# Nanobody mutations against a Pseudomonadota kinase

The target is a kinase from Pseudomonadota, possibly a single domain of it.

Target sequence: MQAHINPDHYLQTPQGIVWTEARGRQARARAYTDLEYALREAGEGGVLYLVCGIQGGGKTSWIRDNRSRLEDDAIFLDAALPRRRHRQRALDLAMAHRIPAVAVWIDVSLETALQRNQARPEGERVPVEAIRRVFAQLEPPMQVEGFARVDIVSAAVRLPDVESDRGVSGCQPPA

Starting nanobody, numbered sequentially rather than by an antibody scheme: EVQLVESGGGLVQAGGSLRLSCVASGIDVELAQLAWYRQPPGNERDWVATIYNRKTFYADSVKGRFTVSRDNAKNTLYLQMNSLEPEDTATYYCWDYINKIWGQGTLVTVSS

Structure prediction before any mutation:
């Protein structure tokens, strides 16, 4: 039974997403509570996929497009996690439950991220300066952090009759 | 206290096969997260394969040709390498993610 954990899920209200610093902290705390529960429920058959990268990069689309090919007990943590230190808590939890962790790094150029953000509905756009600051902070994951595998997902050149990586479309839910 | 000792390297012709061993002491291979890396001459170490909790993971360049496995009774990790190519020439290392320990390596040379 697969799990999809995204902190933004806990920012929803009947009137839409409402962000405050306090709500952000609570959303992250709840996401890690759910992660620990999912790790316990998955047991020995589980694999944790940390799907990470810049906002608007296509993390949720990657999960949608790939989950049918992955383990029945796969756990997806869908969050930016731009720096090594941001990933460590999830890795420590996976290790405590003896579940392998795989990094899925959604690697898009700054130009592509900015273009996709500009194509978003007005209420969903992130300020350009914020995207630039996050991009400057990106630390691509490395095997030595404790990942069993690191998958780099790049924007593909679109070719006729080739299924492309659509993981960076503007239709993706907030991260 | 933790030691990893690789063996089984050597000279082999392209298209051939070779099995590497990594004998562990101070850890239990069944419970460990272990990987094979390789370092081609003049290059950095590249990840090859990982085994953890009965799951195995492979670099794209070796998928379908290499198989990682373990023998818990002998406390040994193996790398079975088939359809070897000159590009597989490297020093192969065993790595323990938990204890952050490398073995000393075993050299594989694939001649054309």
């Amino acid at each position: 039974m697969q799990a999809h954990i995204n902190p933004d899920h806990y920012l929803q209200t009947p009137q839409g997403i409402v962000w405050t610093e306090a709500r952000g902290r609570q959303a992250r705390a709840r996401a890690y509570t759910d992660l620990e529960y999912a790790l316990r429920e998955a047991g020995e058959g589980g694999v944790l996929y940390l799907v990470c990268g810049i906002q608007g990069g296509g993390k949720t689309s990657w999960i949608r497009d790939n989950r049918s090919r992955l383990e029945d007990d796969a756990i997806f943590l869908d969050a930016a996690l731009p720096r090594r230190r941001h990933r460590q808590r999830a890795l420590d939890l996976a290790m405590a439950h003896r579940i392998p962790a795989v990094a899925v790094w959604i690697d898009v150029s700054l130009e592509t991220a900015l273009q996709r953000n500009q194509a978003r509905p007005e209420g969903e756009r992130v300020p350009v300066e914020a995207i630039r600051r996050v991009f400057a902070q990106l630390e691509p994951p490395m095997q030595v952090e404790g990942f069993a595998r690191v998958d780099i997902v790049s924007a593909a050149v679109r070719l006729p009759d080739v299924e492309s990586d659509r993981g960076v479309s503007g239709c993706q839910p907030p991260a | 206290e933790v030691q990893l000792v690789e063996s089984g390297g050597g000279l082999v012709q392209a298209g051939g096969s070779l099995r590497l061993s990594c004998v562990a002491s101070g850890i239990d291979v069944e419970l460990a997260q272990l990987a094979w890396y390789r370092q081609p001459p003049g290059n950095e170490r590249d990840w090859v394969a990982t085994i953890y909790n009965r799951k195995t993971f492979y670099a794209d360049s070796v998928k379908g040709r290499f198989t990682v496995s373990r023998d818990n009774a002998k406390n040994t990790l193996y790398l079975q390498m088939n359809s070897l190519e000159p590009e597989d020439t490297a020093t192969y290392y065993c790595w323990d993610y938990i204890n952050k320990i490398w073995g000393q390596g075993t050299l594989v040379t694939v001649s054309s």

All structures and binding effects here are model predictions, and experiments might show something different.

## Tyr97Ala

The Tyr97Ala variant received a predicted verdict of improved binder over the starting design. In CDR3, Tyr97 had rested against the target's Gly146 and hydrogen-bonded to the backbone of Phe147, whereas alanine only grazed the target's Met95.

Elsewhere, the binder's Trp95 gained packing against the target's Val144, and Asn53 gained a hydrogen bond to the target's Arg98. A backbone hydrogen bond to that arginine also passed from the binder's Leu31 to Glu30. Removing the bulky ring may have let neighbouring residues settle more comfortably. This design became the running best.

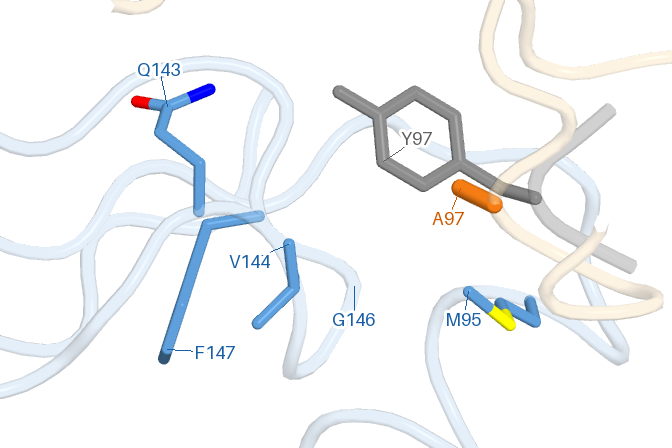
Tyr97Ala is shown with the old side chain in gray, the new one in orange, and the target's Met95, Gln143, Val144, Gly146 and Phe147 in blue. Here and below, any dashes link polar atoms that lie close in one sampled model; the text counts only contacts that most of the models share.

## Tyr58Trp

Taken alone, the Tyr58Trp variant was predicted to bind about as tightly as the running best. Either ring at this CDR2 position made only glancing contact with the target's Arg149, so the larger one apparently found nothing more to cover. The pose shifted and the binder's Glu30 lost its backbone hydrogen bond to the target's Arg98, at no evident cost. Tyr58 was retained.

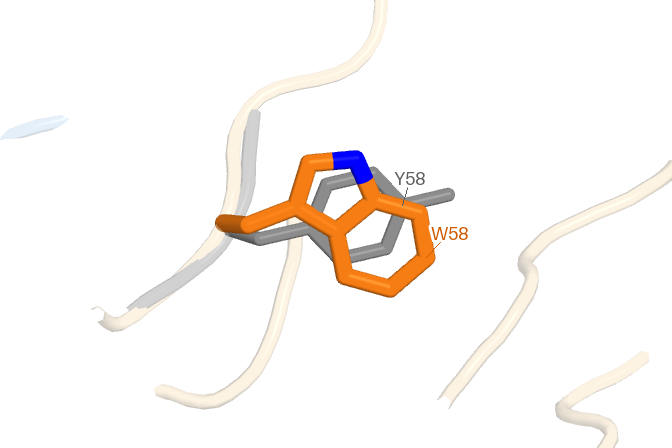
Tyr58Trp is shown in close-up, with no target residue near enough to be drawn.

## Asn53Ala

Asn53Ala was expected to leave binding essentially as it was. Asn53, in CDR2, had hydrogen-bonded to both the backbone and the side chain of the target's Arg98. Alanine gave up those bonds and leaned against the target's Pro100 instead. The new nonpolar contact may have compensated, or the bonds may have offered little advantage over bonds to water. The mutation was not kept.

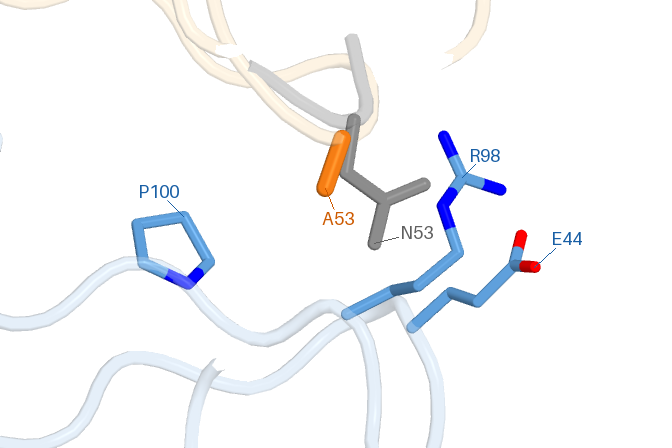
Asn53Ala is shown with the target's Glu44, Arg98 and Pro100.

## Tyr52Phe

For predicted binding to the target, Tyr52Phe was beneficial. Tyr52, in CDR2, had lain against the target's Arg98, Ile99 and Pro100. Phenylalanine preserved that packing and extended it to the target's Met95, while the binder's Ile98 stopped packing against that methionine.

The tyrosine hydroxyl had shown no hydrogen bond to the target, so a plain ring probably suited this largely nonpolar patch better. The design became the running best, carrying Tyr97Ala with it.

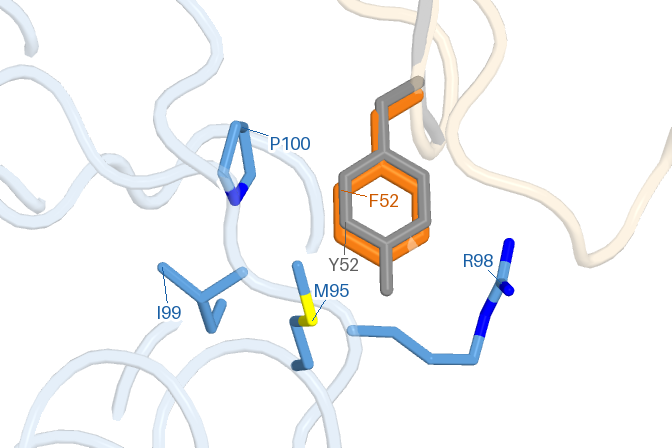
Tyr52Phe is shown with the target's Met95, Arg98, Ile99 and Pro100.

## Ile98Lys

The Ile98Lys variant's modelled grip on the target was tighter than before. The contacts did not explain this, since isoleucine and lysine at this CDR3 position both merely brushed the target's Met95. One possibility is that a charged side chain suited a position left largely in water better than a hydrophobic one did. Ile98Lys was carried forward, making Tyr97Ala + Tyr52Phe + Ile98Lys the running best.

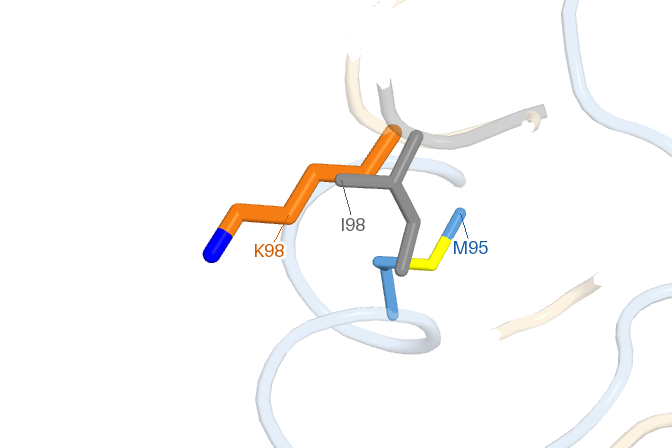
The binder's Ile98Lys is shown with the target's Met95.

## Gln33Tyr

For Gln33Tyr, the computed verdict was a greatly impaired binder. Gln33, in CDR1, had packed against the target's Met95 and hydrogen-bonded to the backbone of Gly146. Tyrosine did the same and added packing and a backbone hydrogen bond at the target's Ala148. The binder's Lys98 also settled against that methionine, and the backbone bond to the target's Arg98 moved from Glu30 back to Leu31.

These richer contacts did not account for the loss, although a large, rigid ring may have been hard to accommodate. Gln33 stayed.

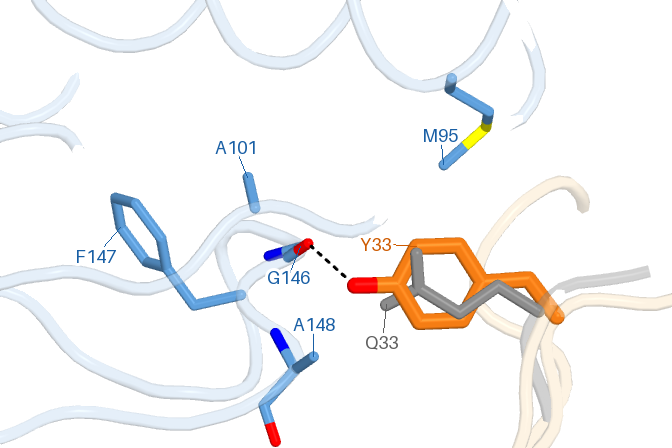
Gln33Tyr is shown with the target's Met95, Ala101, Gly146, Phe147 and Ala148.

## Leu31Asp

On its own, the Leu31Asp variant was predicted to bind about as well as the running best. Leu31, in CDR1, had scarcely reached the target's Arg98, and aspartate formed a salt bridge with it. An exposed charge pair often gains little because both partners must give up contact with water, which may have applied here. The running best was unchanged.

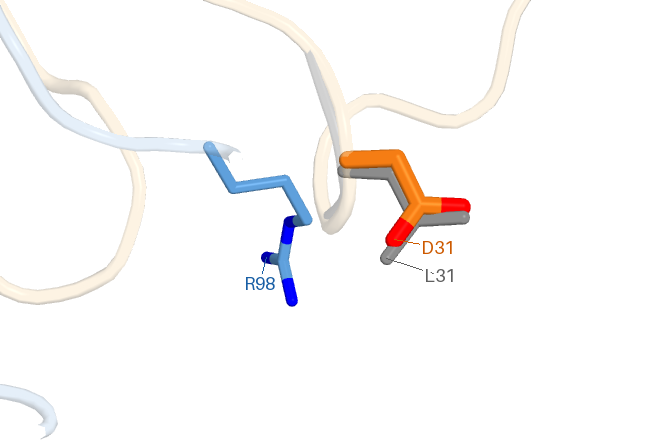
Leu31Asp is shown with the target's Arg98.

## Phe52Gln

Phe52Gln was expected to weaken binding sharply. Glutamine still lay against the target's Arg98 and Pro100 but lost the ring's contacts with Met95 and Ile99. A flexible, polar side chain was probably a poor cover for these hydrophobic residues. Together with the gain from Tyr52Phe, this suggested that the position rewarded a broad, nonpolar face. Phe52 was retained.

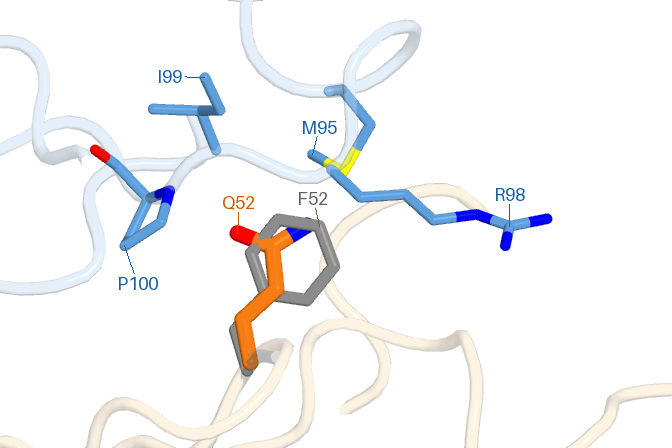
Phe52Gln is shown with the target's Met95, Arg98, Ile99 and Pro100.

## Leu31Gln

For modelled binding, Leu31Gln was inconsequential. Where leucine had only skimmed the target's Arg98, glutamine packed against it and formed a hydrogen bond. A neutral polar partner thus did no more than aspartate had, suggesting that extra contact with the arginine from this position was worth little. The mutation was set aside.

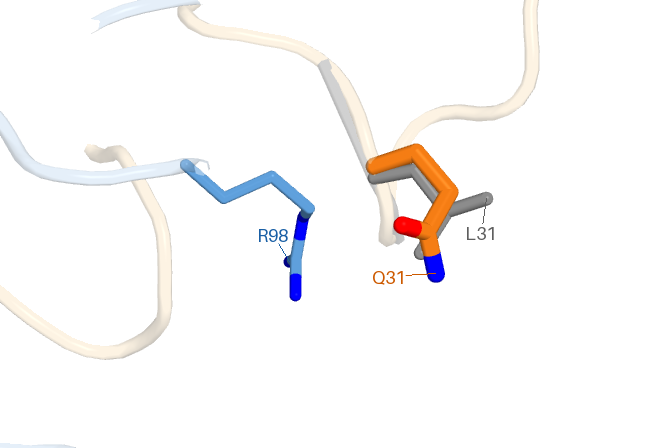
Leu31Gln is shown with the target's Arg98.

## Gln33Ile

The Gln33Ile variant's predicted hold on the target was far looser than before. Isoleucine could not make glutamine's hydrogen bond to the backbone of the target's Gly146, and it made only faint contact with that glycine and Met95. The binder's Phe52 also lost its packing against the methionine, although Lys98 gained some.

A shorter, branched side chain seemed unable to span the site, and it may have disturbed the packing next door. Gln33 was kept.

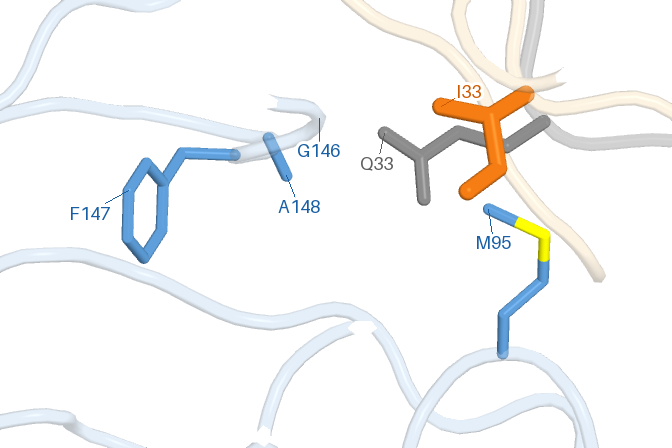
Gln33Ile is shown with the target's Met95, Gly146, Phe147 and Ala148.

## Trp95Tyr

The prediction for Trp95Tyr was an equivalent binder. In CDR3, the binder's Trp95 had packed against the target's Val144, and tyrosine kept that contact while adding a hydrogen bond to the valine's backbone. Meanwhile, the binder's Lys98 gained packing on the target's Met95, and Glu30 lost its backbone bond to the target's Arg98. Either aromatic side chain appeared to cover the valine adequately, and tryptophan stayed.

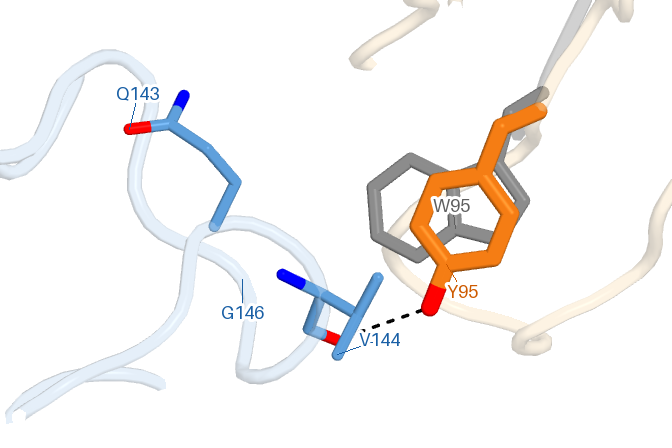
The binder's Trp95Tyr is shown with the target's Gln143, Val144 and Gly146.

## Leu31Trp

Taken alone, Leu31Trp looked in the model to bind as tightly as the running best. Tryptophan turned leucine's marginal contact into packing against the target's Arg98, and the binder's Lys98 came to rest against the target's Met95. Aromatic rings often pair well with arginine, but this one brought no apparent benefit, perhaps because it lay at the rim of the interface. It was not adopted.

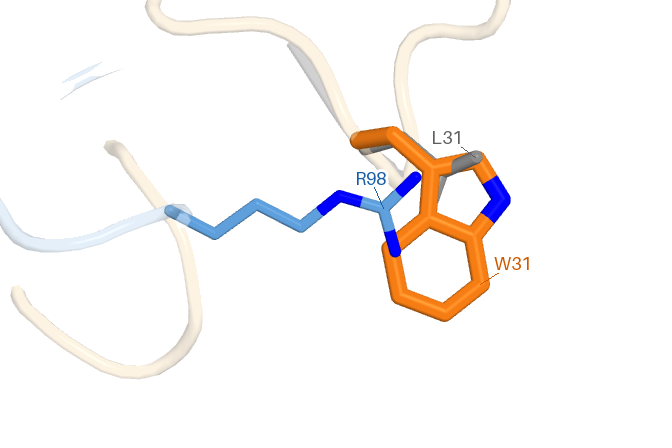
Leu31Trp is shown with the target's Arg98.

## Glu30Lys

Glu30Lys was expected to leave binding much the same. Glu30, in CDR1, had used its backbone to hydrogen-bond to the target's Arg98, while lysine made no lasting contact with the target. Since both the lost bond and the reversed charge were tolerated, this position probably contributed little. The running best kept Glu30.

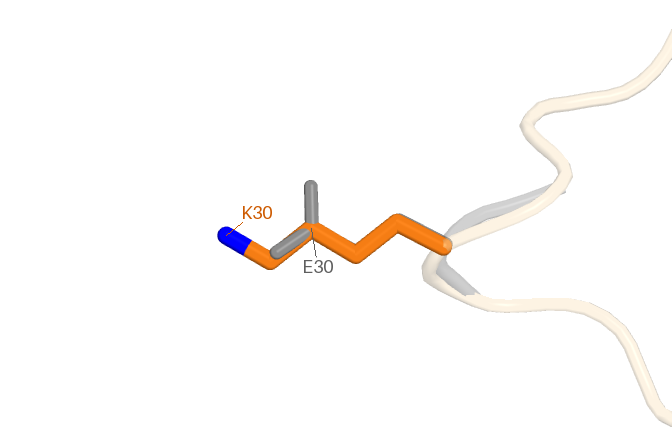
Glu30Lys is shown in close-up, with no target residue lying close enough to appear.

## Gln33Asp

For predicted binding, Gln33Asp was very harmful. Aspartate only brushed the target's Met95 and Gly146, losing glutamine's packing and hydrogen bond. The binder's Glu30 also lost its backbone bond to the target's Arg98.

Aspartate is shorter than glutamine and, when charged, cannot donate a hydrogen bond to a backbone carbonyl. With tyrosine and isoleucine also faring badly, the site seemed to favor glutamine's particular mix of length, flexibility and neutral polarity. Gln33 remained.

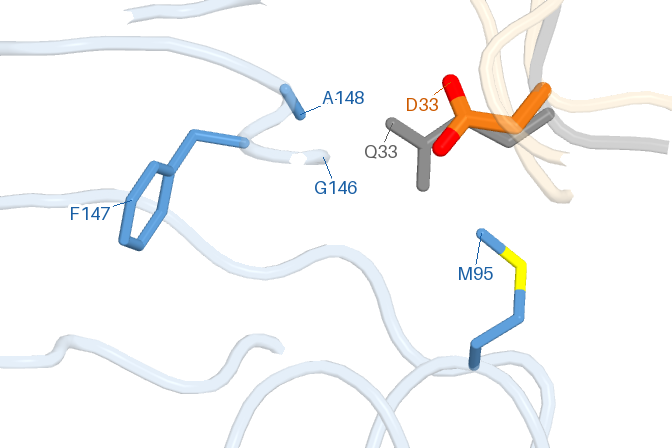
Gln33Asp is shown with the target's Met95, Gly146, Phe147 and Ala148.

## Leu31Thr

The Leu31Thr variant's computed grip was no tighter or looser than before. Threonine packed against the target's Arg98, which leucine had hardly touched. The binder's Lys98 gained packing on the target's Met95, and Glu30 lost its backbone bond to the arginine. Acidic, amide, aromatic and small polar replacements had now all matched leucine, consistent with a permissive edge position. Leu31 stayed.

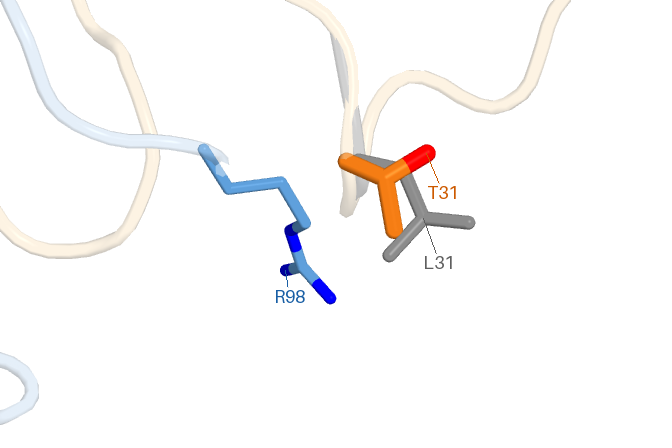
Leu31Thr is shown with the target's Arg98.

## Thr50Arg

The predicted verdict on Thr50Arg was a severely impaired binder. Thr50, in CDR2, had packed against the target's Ala148 and hydrogen-bonded to its backbone. With arginine, the complex could not be modelled with confidence, so no new contacts could be assigned. A long, charged side chain probably did not fit where threonine had sat so close to the target's backbone. The mutation was dropped.

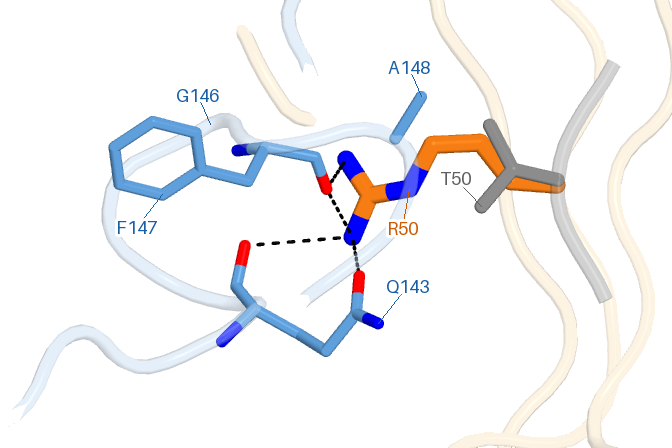
Thr50Arg is shown with the target's Gln143, Gly146, Phe147 and Ala148.

## The resulting design

The best design overall was Tyr52Phe + Tyr97Ala + Ile98Lys. It was predicted to bind far better than the starting nanobody, and its interface was modelled with confidence.

Final sequence: EVQLVESGGGLVQAGGSLRLSCVASGIDVELAQLAWYRQPPGNERDWVATIFNRKTFYADSVKGRFTVSRDNAKNTLYLQMNSLEPEDTATYYCWDAKNKIWGQGTLVTVSS

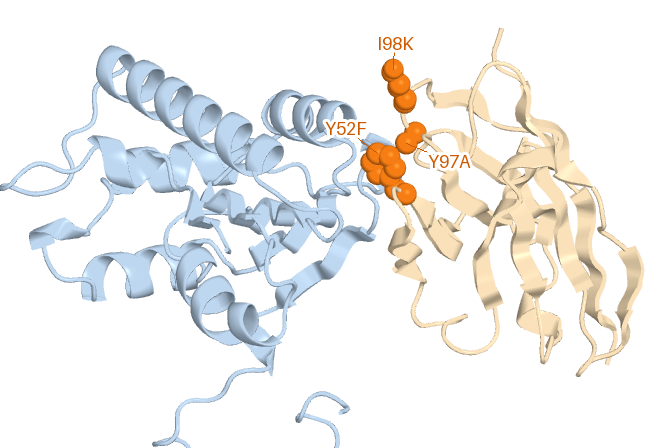
The whole final complex is shown with the target in pale blue, the binder in pale orange, and the side chains that differ from the start as orange spheres.

## What the predictions favor against this target

The predictions favored a close fit at binder positions 33, 50 and 52. Position 52 did best with a nonpolar ring across the target's Met95, Arg98, Ile99 and Pro100. Position 33 favored glutamine, reaching from the target's Met95 to the Gly146 backbone. Position 50 suited a small, hydrogen-bonding threonine at the target's Ala148, although only arginine was compared with it. In CDR3, alanine was preferred to tyrosine at 97 and lysine to isoleucine at 98, while either tryptophan or tyrosine served at 95.

Other contacts were never tested by mutation. The binder's Tyr37, Trp47 and Trp102 together covered the target's Gln143, Val144 and Arg149. Its Lys55 and Phe57 lay around the target's Pro100, and its Lys100 hydrogen-bonded to the backbone of the target's Glu145.

The changes to avoid were replacing Gln33, exchanging the ring at 52 for a polar side chain, and putting a long, charged residue at 50. Binder positions 30, 31, 53 and 58 tolerated the mutations tried without benefiting, and even a salt bridge from position 31 to the target's Arg98 brought no predicted gain in binding.